Interviewer: The surface this nanobody is meant to cover is a stretch of loops and an adjoining helix on UDP-3-O-(3-hydroxymyristoyl)glucosamine N-acyltransferase, from a candidate division WOR-3 bacterium.

The target sequence is MGQGTKIDCLVHIGHNVKIGKNCIIIAQVGIGGSCKIGNSVILAGQVGVKDHIEIGDNSIVYAKSALFKSIPPNAKYSGIPARPHYEVLRVYSKIWHNAKQ

The starting nanobody is QVQLQESGGGLVQAGGSLRLSCAASGSIGRILSMGWYRQAPGKLRELVAAINRYGNIYYADSVKGRFTISRDNAKNTVYLQMNSLKAEDTAVYYCNADIFPRGDVGNYWGQGTQVTVSS

Here is the predicted structure of the unmutated complex.
């Protein structure tokens, strides 16, 4: 675990996980085995990370999301399965618009 | 509760310069990162530049050497100095910030500011 990384309560970290510097890992995050977490990554509360995932530097995964695939540096992902956050917001906006009927 | 207000957009001739500002206000706890995205008509929104809490800076390859991101922590403001502007830089520029107001992170967008580069 790299310098400056902070891990909150009830975080599960699987076998052979590597975590870089200055990360913020919020409560109830679960990280599968053999993951490589870059530097300055933020995993928000209750995020799940599948095993054998690489998370690029400076990336953020928003609360209650599930990563099934590696993500590039400087990415912002959310959802289940996690996708680029802006795409997820557009899809959810359409879903709730339709649900008002 | 958190608002991002962009300013500084406008019309400029190719080779010219503009400086964008984005001020964060409202219920601000800690700003974890701030940055700029842009979207040209018919294209996907792309990350242009970002700066995180630790001062780490990212630039898209298309703007390296021409754009400079900076931050004034006292004013909760990020700036984008855009030099040597080209027609392909024409887009709506959006401020984006990750802010930690209460036990978890929130992501916020500004309304966007138009940058138009003419020949």
């Amino acid at each position: 675990m790299g310098q400056g990384t902070k891990i909150d309560c009830l975080v599960h970290i699987g076998h052979n996980v590597k975590i870089g510097k200055n990360c913020i890992i919020i409560a109830q995050v679960g990280i599968g085995g053999s993951c490589k977490i870059g530097n300055s990554v933020i995993l928000a509360g209750q995020v799940g990370v599948k095993d054998h995932i690489e998370i690029g530097d400076n990336s953020i995964v928003y609360a209650k999301s599930a990563l099934f695939k590696s993500i590039p540096p400087n990415a912002k992902y959310s959802g289940i399965p996690a996708r680029p956050h802006y795409e997820v917001l557009r899809v959810y906006s359409k879903i709730w618009h339709n649900a008002k009927q | 509760q958190v608002q991002l207000q962009e300013s500084g957009g406008g019309l400029v001739q190719a080779g010219g310069s503009l400086r964008l500002s984005c001020a964060a206000s409202g219920s601000i706890g800690r700003i974890l990162s701030m940055g700029w995205y842009r979207q040209a008509p018919g294209k996907l929104r792309e990350l242009v530049a970002a700066i995180n809490r630790y001062g780490n800076i990212y630039y898209a390859d298309s703007v390296k050497g021409r754009f400079t991101i900076s931050r004034d922590n006292a004013k909760n403001t990020v700036y984008l100095q855009m030099n040597s502007l080209k027609a392909e830089d024409t887009a709506v520029y959006y401020c984006n910030a990750d802010i930690f107001p209460r036990g978890d992170v929130g992501n916020y967008w500004g309304q966007g500011t138009q940058v138009t580069v003419s020949s």

Designer: Numbering is sequential along each chain, with no antibody scheme. Every structure and binding effect here is a prediction and may be mistaken. Substitutions are always in the binder, and the parent sequence is the best design so far.

Interviewer: The starting binder has no reliable pose, so no contacts to cite. Does D98G/G103T, in CDR3, hurt predicted binding?

Designer: Yes, it hurts, and the parent sequence stays. This design has no reliable pose either, so contacts cannot say why.

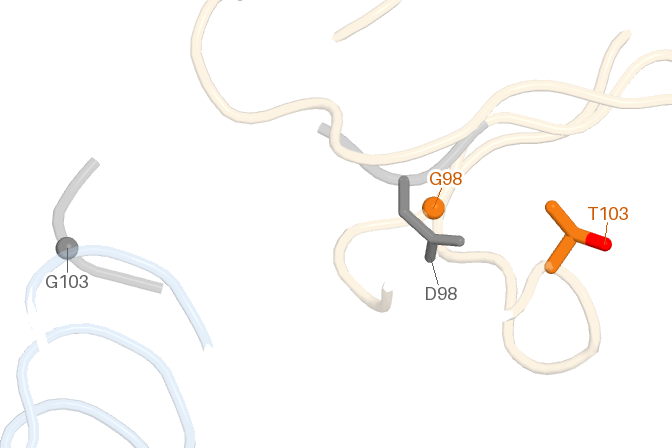
D98G/G103T, with old side chains gray and new ones orange; target residues, blue in close-ups, are too distant to appear. Dashes in these pictures mark polar contacts in a single prediction; the text follows the consensus of the predictions, so the two can differ.

Interviewer: Can S33Q/N52F/F100L, one substitution in each CDR, be regarded as beneficial?

Designer: Yes, it is predicted to be beneficial and becomes the parent sequence. A pose emerges, with F52 against target N58, while Q33 grazes target K76 and L100 grazes target I26. No single substitution can be credited.

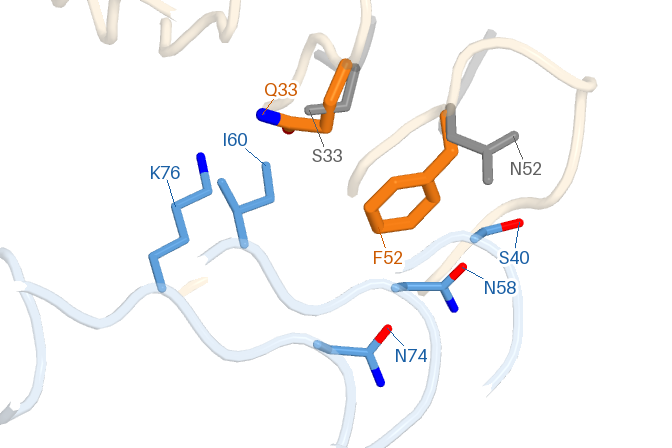
N52F and S33Q beside target N58, I60 and K76.

Interviewer: R53 in CDR2 rests on target I24. D98 touches target I60, hydrogen-bonds to target Y62 and salt-bridges to target K76. D104 touches target I26 and A44 and bonds to the target's G45 backbone. After R53I/D98S/D104E, does predicted binding go down?

Designer: Yes, sharply, and the pose becomes unreliable. Serine cannot replace D98's charge, a plausible cause, though the other substitutions may contribute.

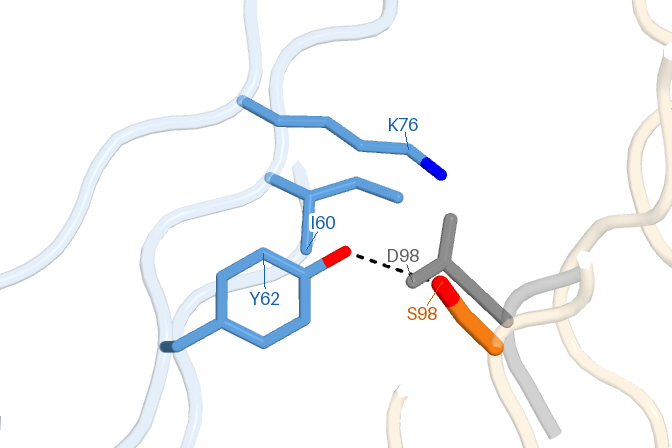
D98S with target I60, Y62 and K76.

Interviewer: In CDR3, P101 and G103 have no steady partners, and N107 hydrogen-bonds to target Y62. Does P101R/G103R/N107D hurt?

Designer: No, it greatly helps predicted binding and is carried forward. R101 stays free, but R103 pairs with target D8 and lies on target I26 and A27. D107 pairs with target K76, touches target Y62 and hydrogen-bonds to target Y86, which framework Y37 and W109 now also touch. The complementary charges probably outweigh contacts lost by binder R45 and D104.

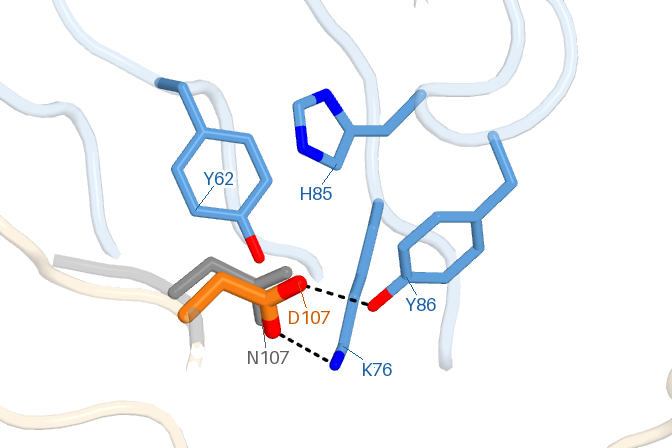
N107D among target Y62, K76, H85 and Y86.

Interviewer: L32 in CDR1 sits on target I42, and F52 on target N58. Is L32I/F52M beneficial?

Designer: No, it is predicted to be inconsequential, so the parent sequence stands. Both new side chains keep the same partners, suggesting some latitude in hydrophobic shape.

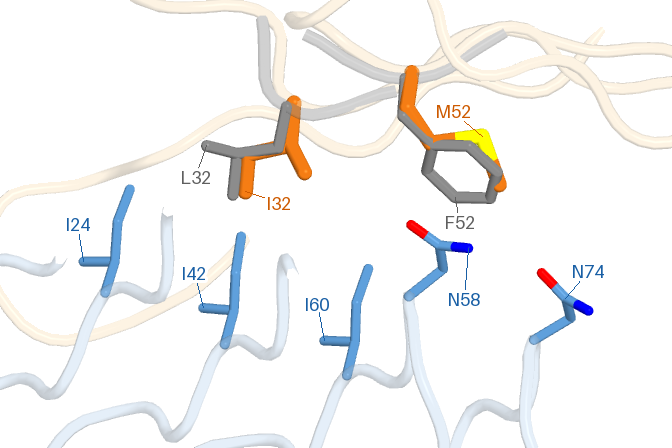
L32I and F52M near target I42 and N58.

Interviewer: N96 hydrogen-bonds to target K76, and R103 pairs with target D8. After N96D/R103Y, does predicted binding fall?

Designer: No, it stays about level, and neither is kept. D96 gains a salt bridge to target K76, while Y103 gives up the one to target D8 and bonds backbone to backbone with target G45. Gains and losses may cancel.

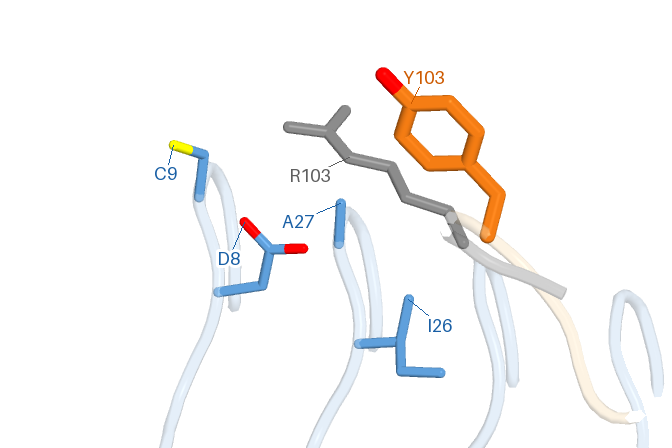
R103Y beside target D8, I26 and A27.

Interviewer: In CDR2, R53 lies on target I24 and Y54 on target N22. Does R53K/Y54L hurt?

Designer: Yes, predicted binding suffers badly. L54 still reaches target N22, but K53 has no steady partner. Arginine's broad, flat end may cover target I24 better, though this pair cannot establish that.

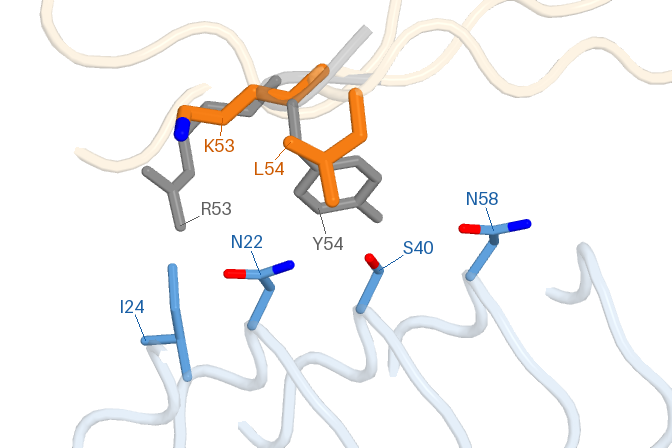
R53K and Y54L near target N22 and I24.

Interviewer: R30 in CDR1 only brushes target I24, and R102 in CDR3 has no steady partner. Can R30I/R102G be considered beneficial?

Designer: Yes, the prediction improves, and both are kept. Neither new residue makes steady contact, although F52 now also reaches target N74. Less positive charge or altered loop flexibility might help, but the contacts leave this largely unexplained.

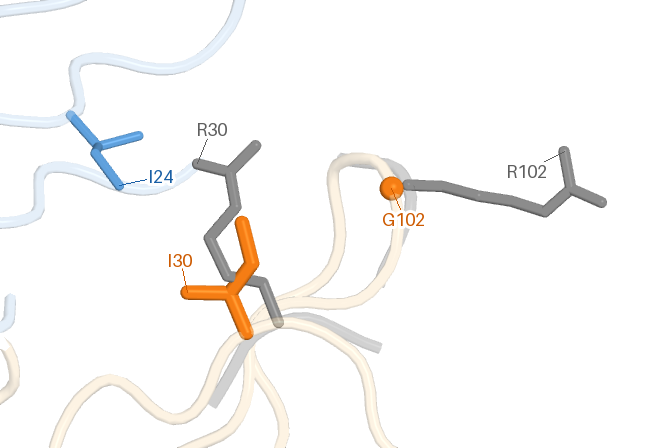
R30I and R102G, with target I24.

Interviewer: In CDR2, binder N56 hydrogen-bonds to target N58, and binder Y58 leans on target N74. After N56S/Y58N, does predicted binding go down?

Designer: No, it goes up, giving a new parent sequence. Both contacts persist with smaller side chains. Compact polar groups may fit these target asparagines more easily, but that is inference.

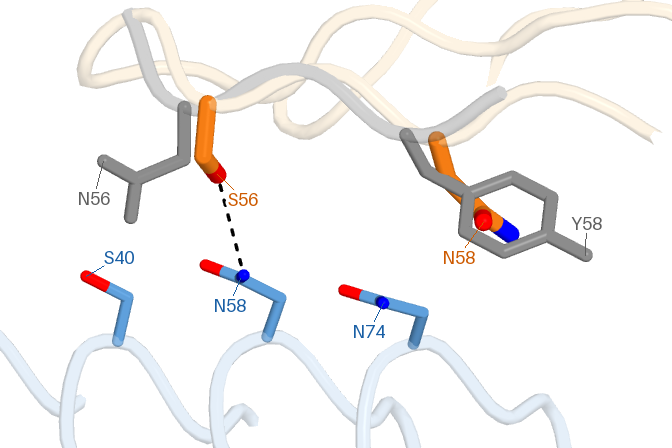
N56S and Y58N near target S40, N58 and N74.

Interviewer: V105 in CDR3 covers target A44 and Y62, and D107 engages target Y62, K76 and Y86. Does V105L/D107N hurt?

Designer: Yes, the predicted loss is large. L105 keeps valine's partners, but N107 only skims its three. Removing the charge that pairs with target K76 is the likelier cause.

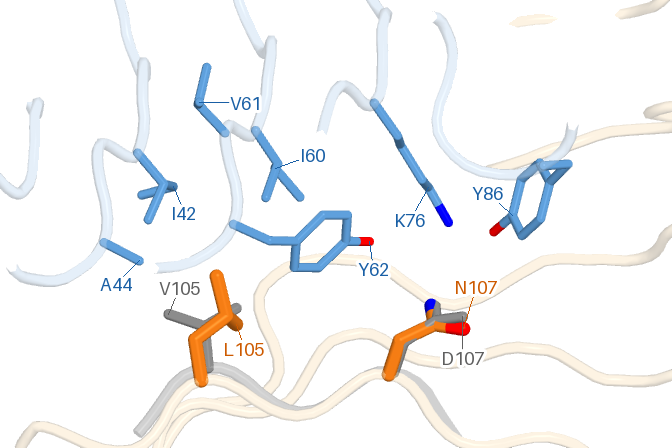
V105L and D107N with target A44, Y62, K76 and Y86.

Interviewer: Binder N58 touches target N74, and D107 again starts with its salt bridge. Is N58Y/D107N beneficial?

Designer: No, it is predicted to be strongly detrimental. Y58 keeps target N74, while N107 bonds to target Y62 but loses target K76 and Y86. Two large losses now share D107N, pointing to the charge, although N58Y also reverses part of an earlier gain.

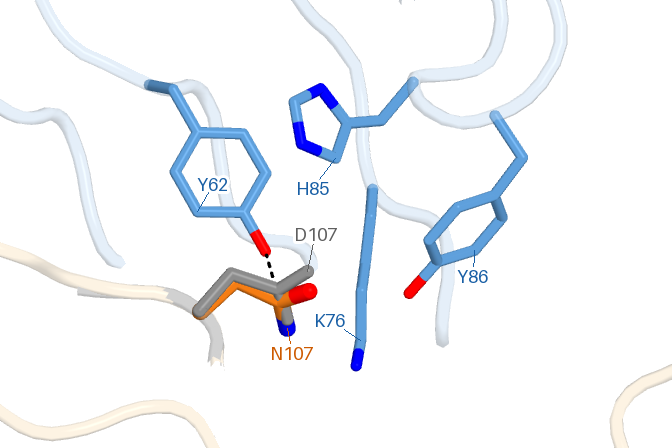
D107N beside target Y62, K76, H85 and Y86.

Interviewer: F52 spans target N58 and N74, binder N58 touches target N74, and R103 meets target D8 and I26. After F52S/N58S/R103L, does predicted binding drop?

Designer: Yes, steeply. S52 has no steady contact, S58 makes only glancing ones, and L103 shifts to target A27 and G45 without a salt bridge. Framework contacts with the target helix also vanish, so the damage may be cumulative.

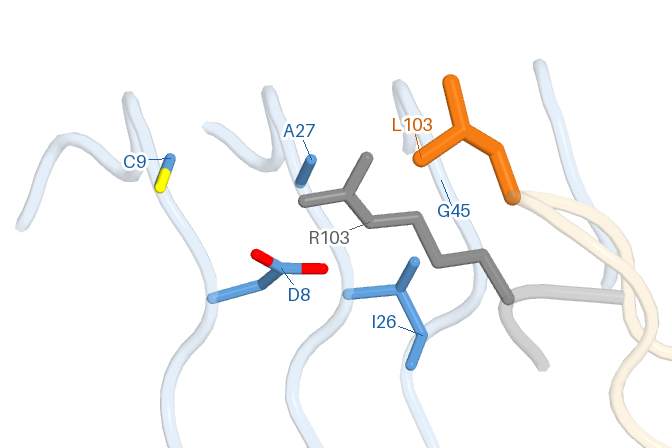
R103L with target D8, I26, A27 and G45.

Interviewer: F52 covers those target asparagines, Y54 touches target N22, and L100 touches target I24. Does F52I/Y54R/L100R hurt?

Designer: Yes, predicted binding is far worse. I52 moves to target S40, and R54 approaches the like-charged target K6. R100 pairs with target D8, but R103 loses that pairing and framework contacts with the helix disappear. The new salt bridge apparently just replaces the old.

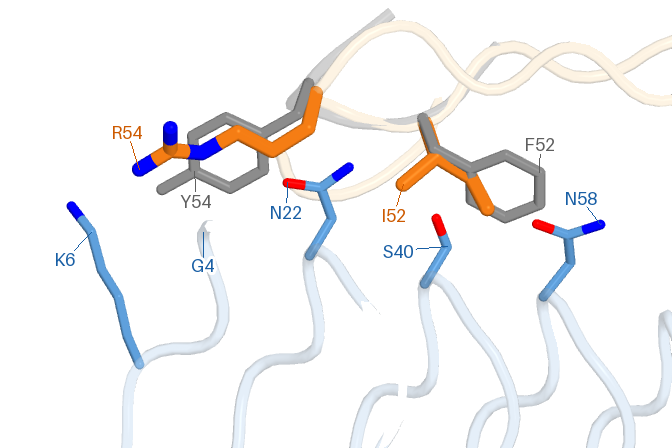
Y54R and F52I near target K6, N22, S40 and N58.

Interviewer: L32 rests on target I42, Y54 on target N22, and V105 on target A44 and Y62. Can L32F/Y54R/V105A be regarded as beneficial?

Designer: No, it is predicted to be very detrimental, with no dependable pose. Alanine offers less hydrophobic surface and phenylalanine needs more room, but no contacts can confirm either explanation.

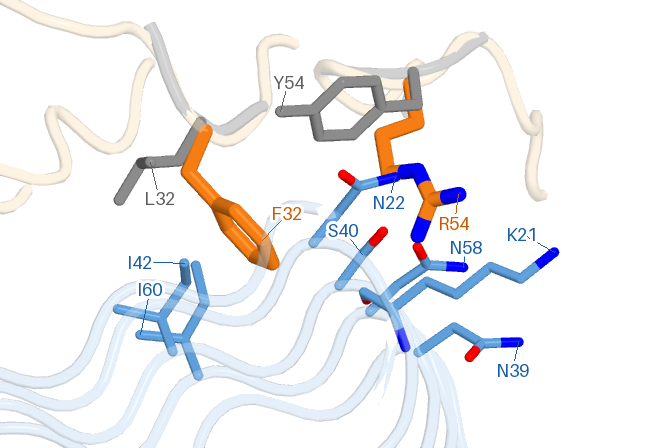
Y54R and L32F laid onto the parent sequence's pose, near target N22, S40 and I42.

Interviewer: L32 touches target I42, binder N58 touches target N74, and R103 pairs with target D8. After L32F/N58R/R103Q, does predicted binding decline?

Designer: Yes, considerably. F32 spreads over target S40, V41, I42 and I60, and R58 bonds to the target's N74 backbone. However, Q103 hardly reaches target D8, and V105 leaves target A44. The bulky ring may displace the binder despite its extra contacts.

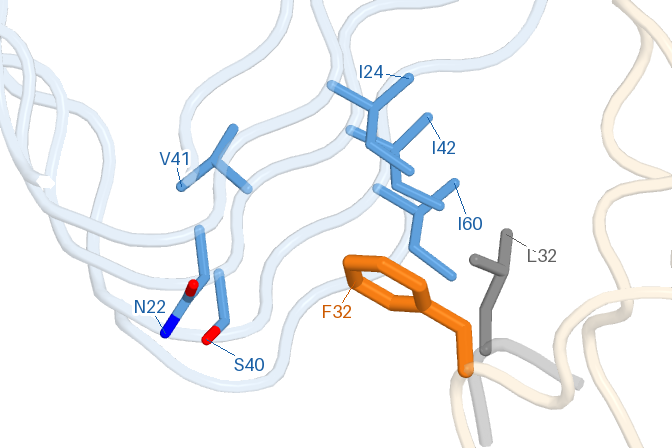
L32F against target S40, V41, I42 and I60.

Interviewer: F52 lies on target N58 and N74, and Y54 on target N22. Does F52A/Y54K hurt?

Designer: No, predicted binding is essentially unchanged, and the parent sequence stays. A52 scarcely touches target N58, K54 keeps target N22, and R53 gains a bond to that residue's backbone. So neither ring seems essential, and positive charge at 54 cannot by itself explain the Y54R designs.

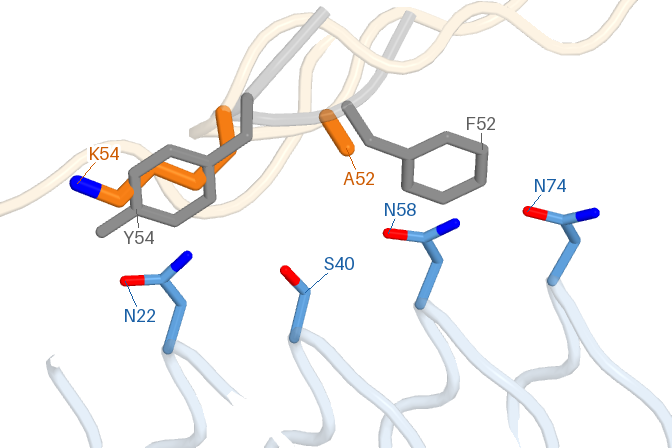
Y54K and F52A near target N22, N58 and N74.

Interviewer: With those rings in place, and D107 bonded to target K76 and Y86, is F52S/Y54N/D107M beneficial?

Designer: No, the prediction is much worse. S52 grazes target N58, and N54 hydrogen-bonds to target S40. M107 lies against target K76 and H85 but cannot form a salt bridge. Since both rings can be replaced, suspicion falls mainly on 107.

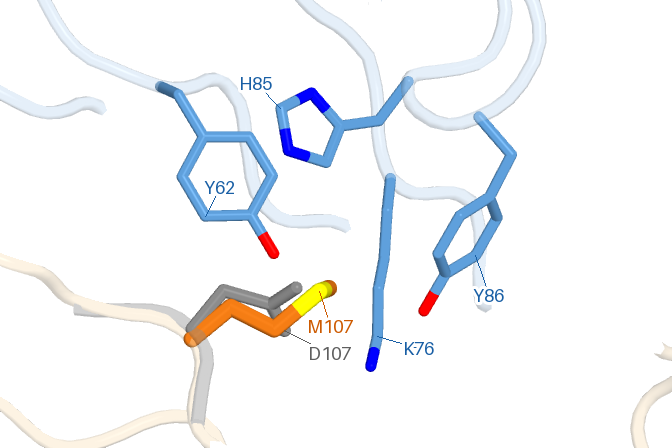
D107M among target Y62, K76, H85 and Y86.

Interviewer: R53 now only brushes target I24, while D107 holds target Y62, K76 and Y86. After R53Y/D107E, does predicted binding go down?

Designer: Yes, a long way. Y53 rests on target I24. E107 keeps the salt bridge and bonds to target H85 and Y86, but leaves target Y62, and L100 loses target I24. Glutamate's extra length may shift the binder, or losing R53 may be responsible.

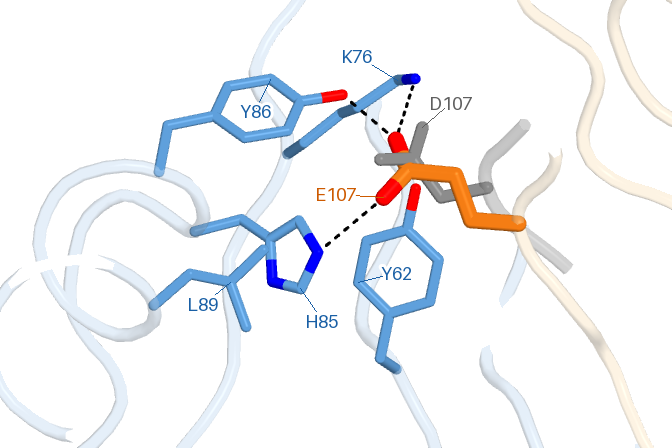
D107E with target Y62, K76, H85 and Y86.

Interviewer: F52 and binder N58 share target N74, and D107 pairs with target K76. Does F52V/N58S/D107Q hurt?

Designer: Yes, predicted binding is much weaker. V52 keeps only target N58, and S58 just skims target N74. Q107 hydrogen-bonds to target Y62 and H85, which apparently cannot make up for the missing salt bridge and thinner CDR2 contacts.

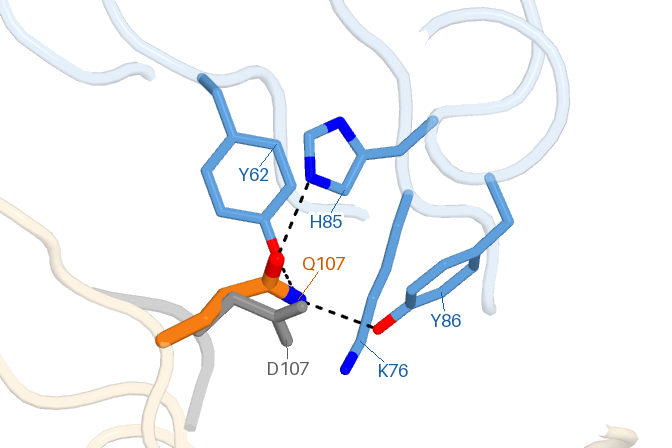
D107Q beside target Y62, K76, H85 and Y86.

Interviewer: Which design is best overall?

Designer: The one carrying S33Q/N52F/F100L, P101R/G103R/N107D, R30I/R102G and N56S/Y58N. It is predicted to bind far better than the start, with a confidently modelled interface.

Its sequence is QVQLQESGGGLVQAGGSLRLSCAASGSIGIILQMGWYRQAPGKLRELVAAIFRYGSINYADSVKGRFTISRDNAKNTVYLQMNSLKAEDTAVYYCNADILRGRDVGDYWGQGTQVTVSS

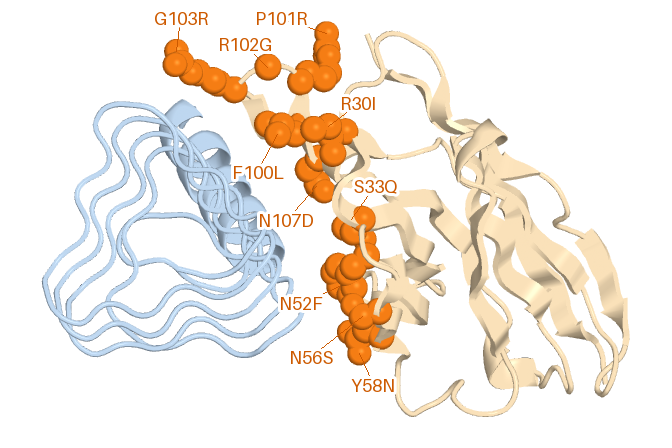
The final complex, with the target pale blue, the binder pale orange and side chains differing from the start as orange spheres.

Interviewer: What does this target want from a binder?

Designer: The predictions favor short acidic side chains around target K76 and Y62, supplied by binder D98 and D107, with N96 adding a hydrogen bond. They favor arginine at binder 103 facing target D8, although tyrosine is tolerated alongside N96D.

Medium-sized hydrophobic residues suit the nonpolar patch: binder L32 on target I42, L100 on target I24, and V105 on target A44 and Y62. From the framework, Y37 and W109 meet target Y86, and L44 meets target R90. In CDR2, small polar residues are favored at 56 and 58, while 52 and 54 allow some variety.

The predictions argue most consistently against replacing D107, even with glutamate. Designs that replace R53 or carry F32 or R54 also fare badly. All these substitutions come with others, so each warning describes a pattern rather than an isolated effect.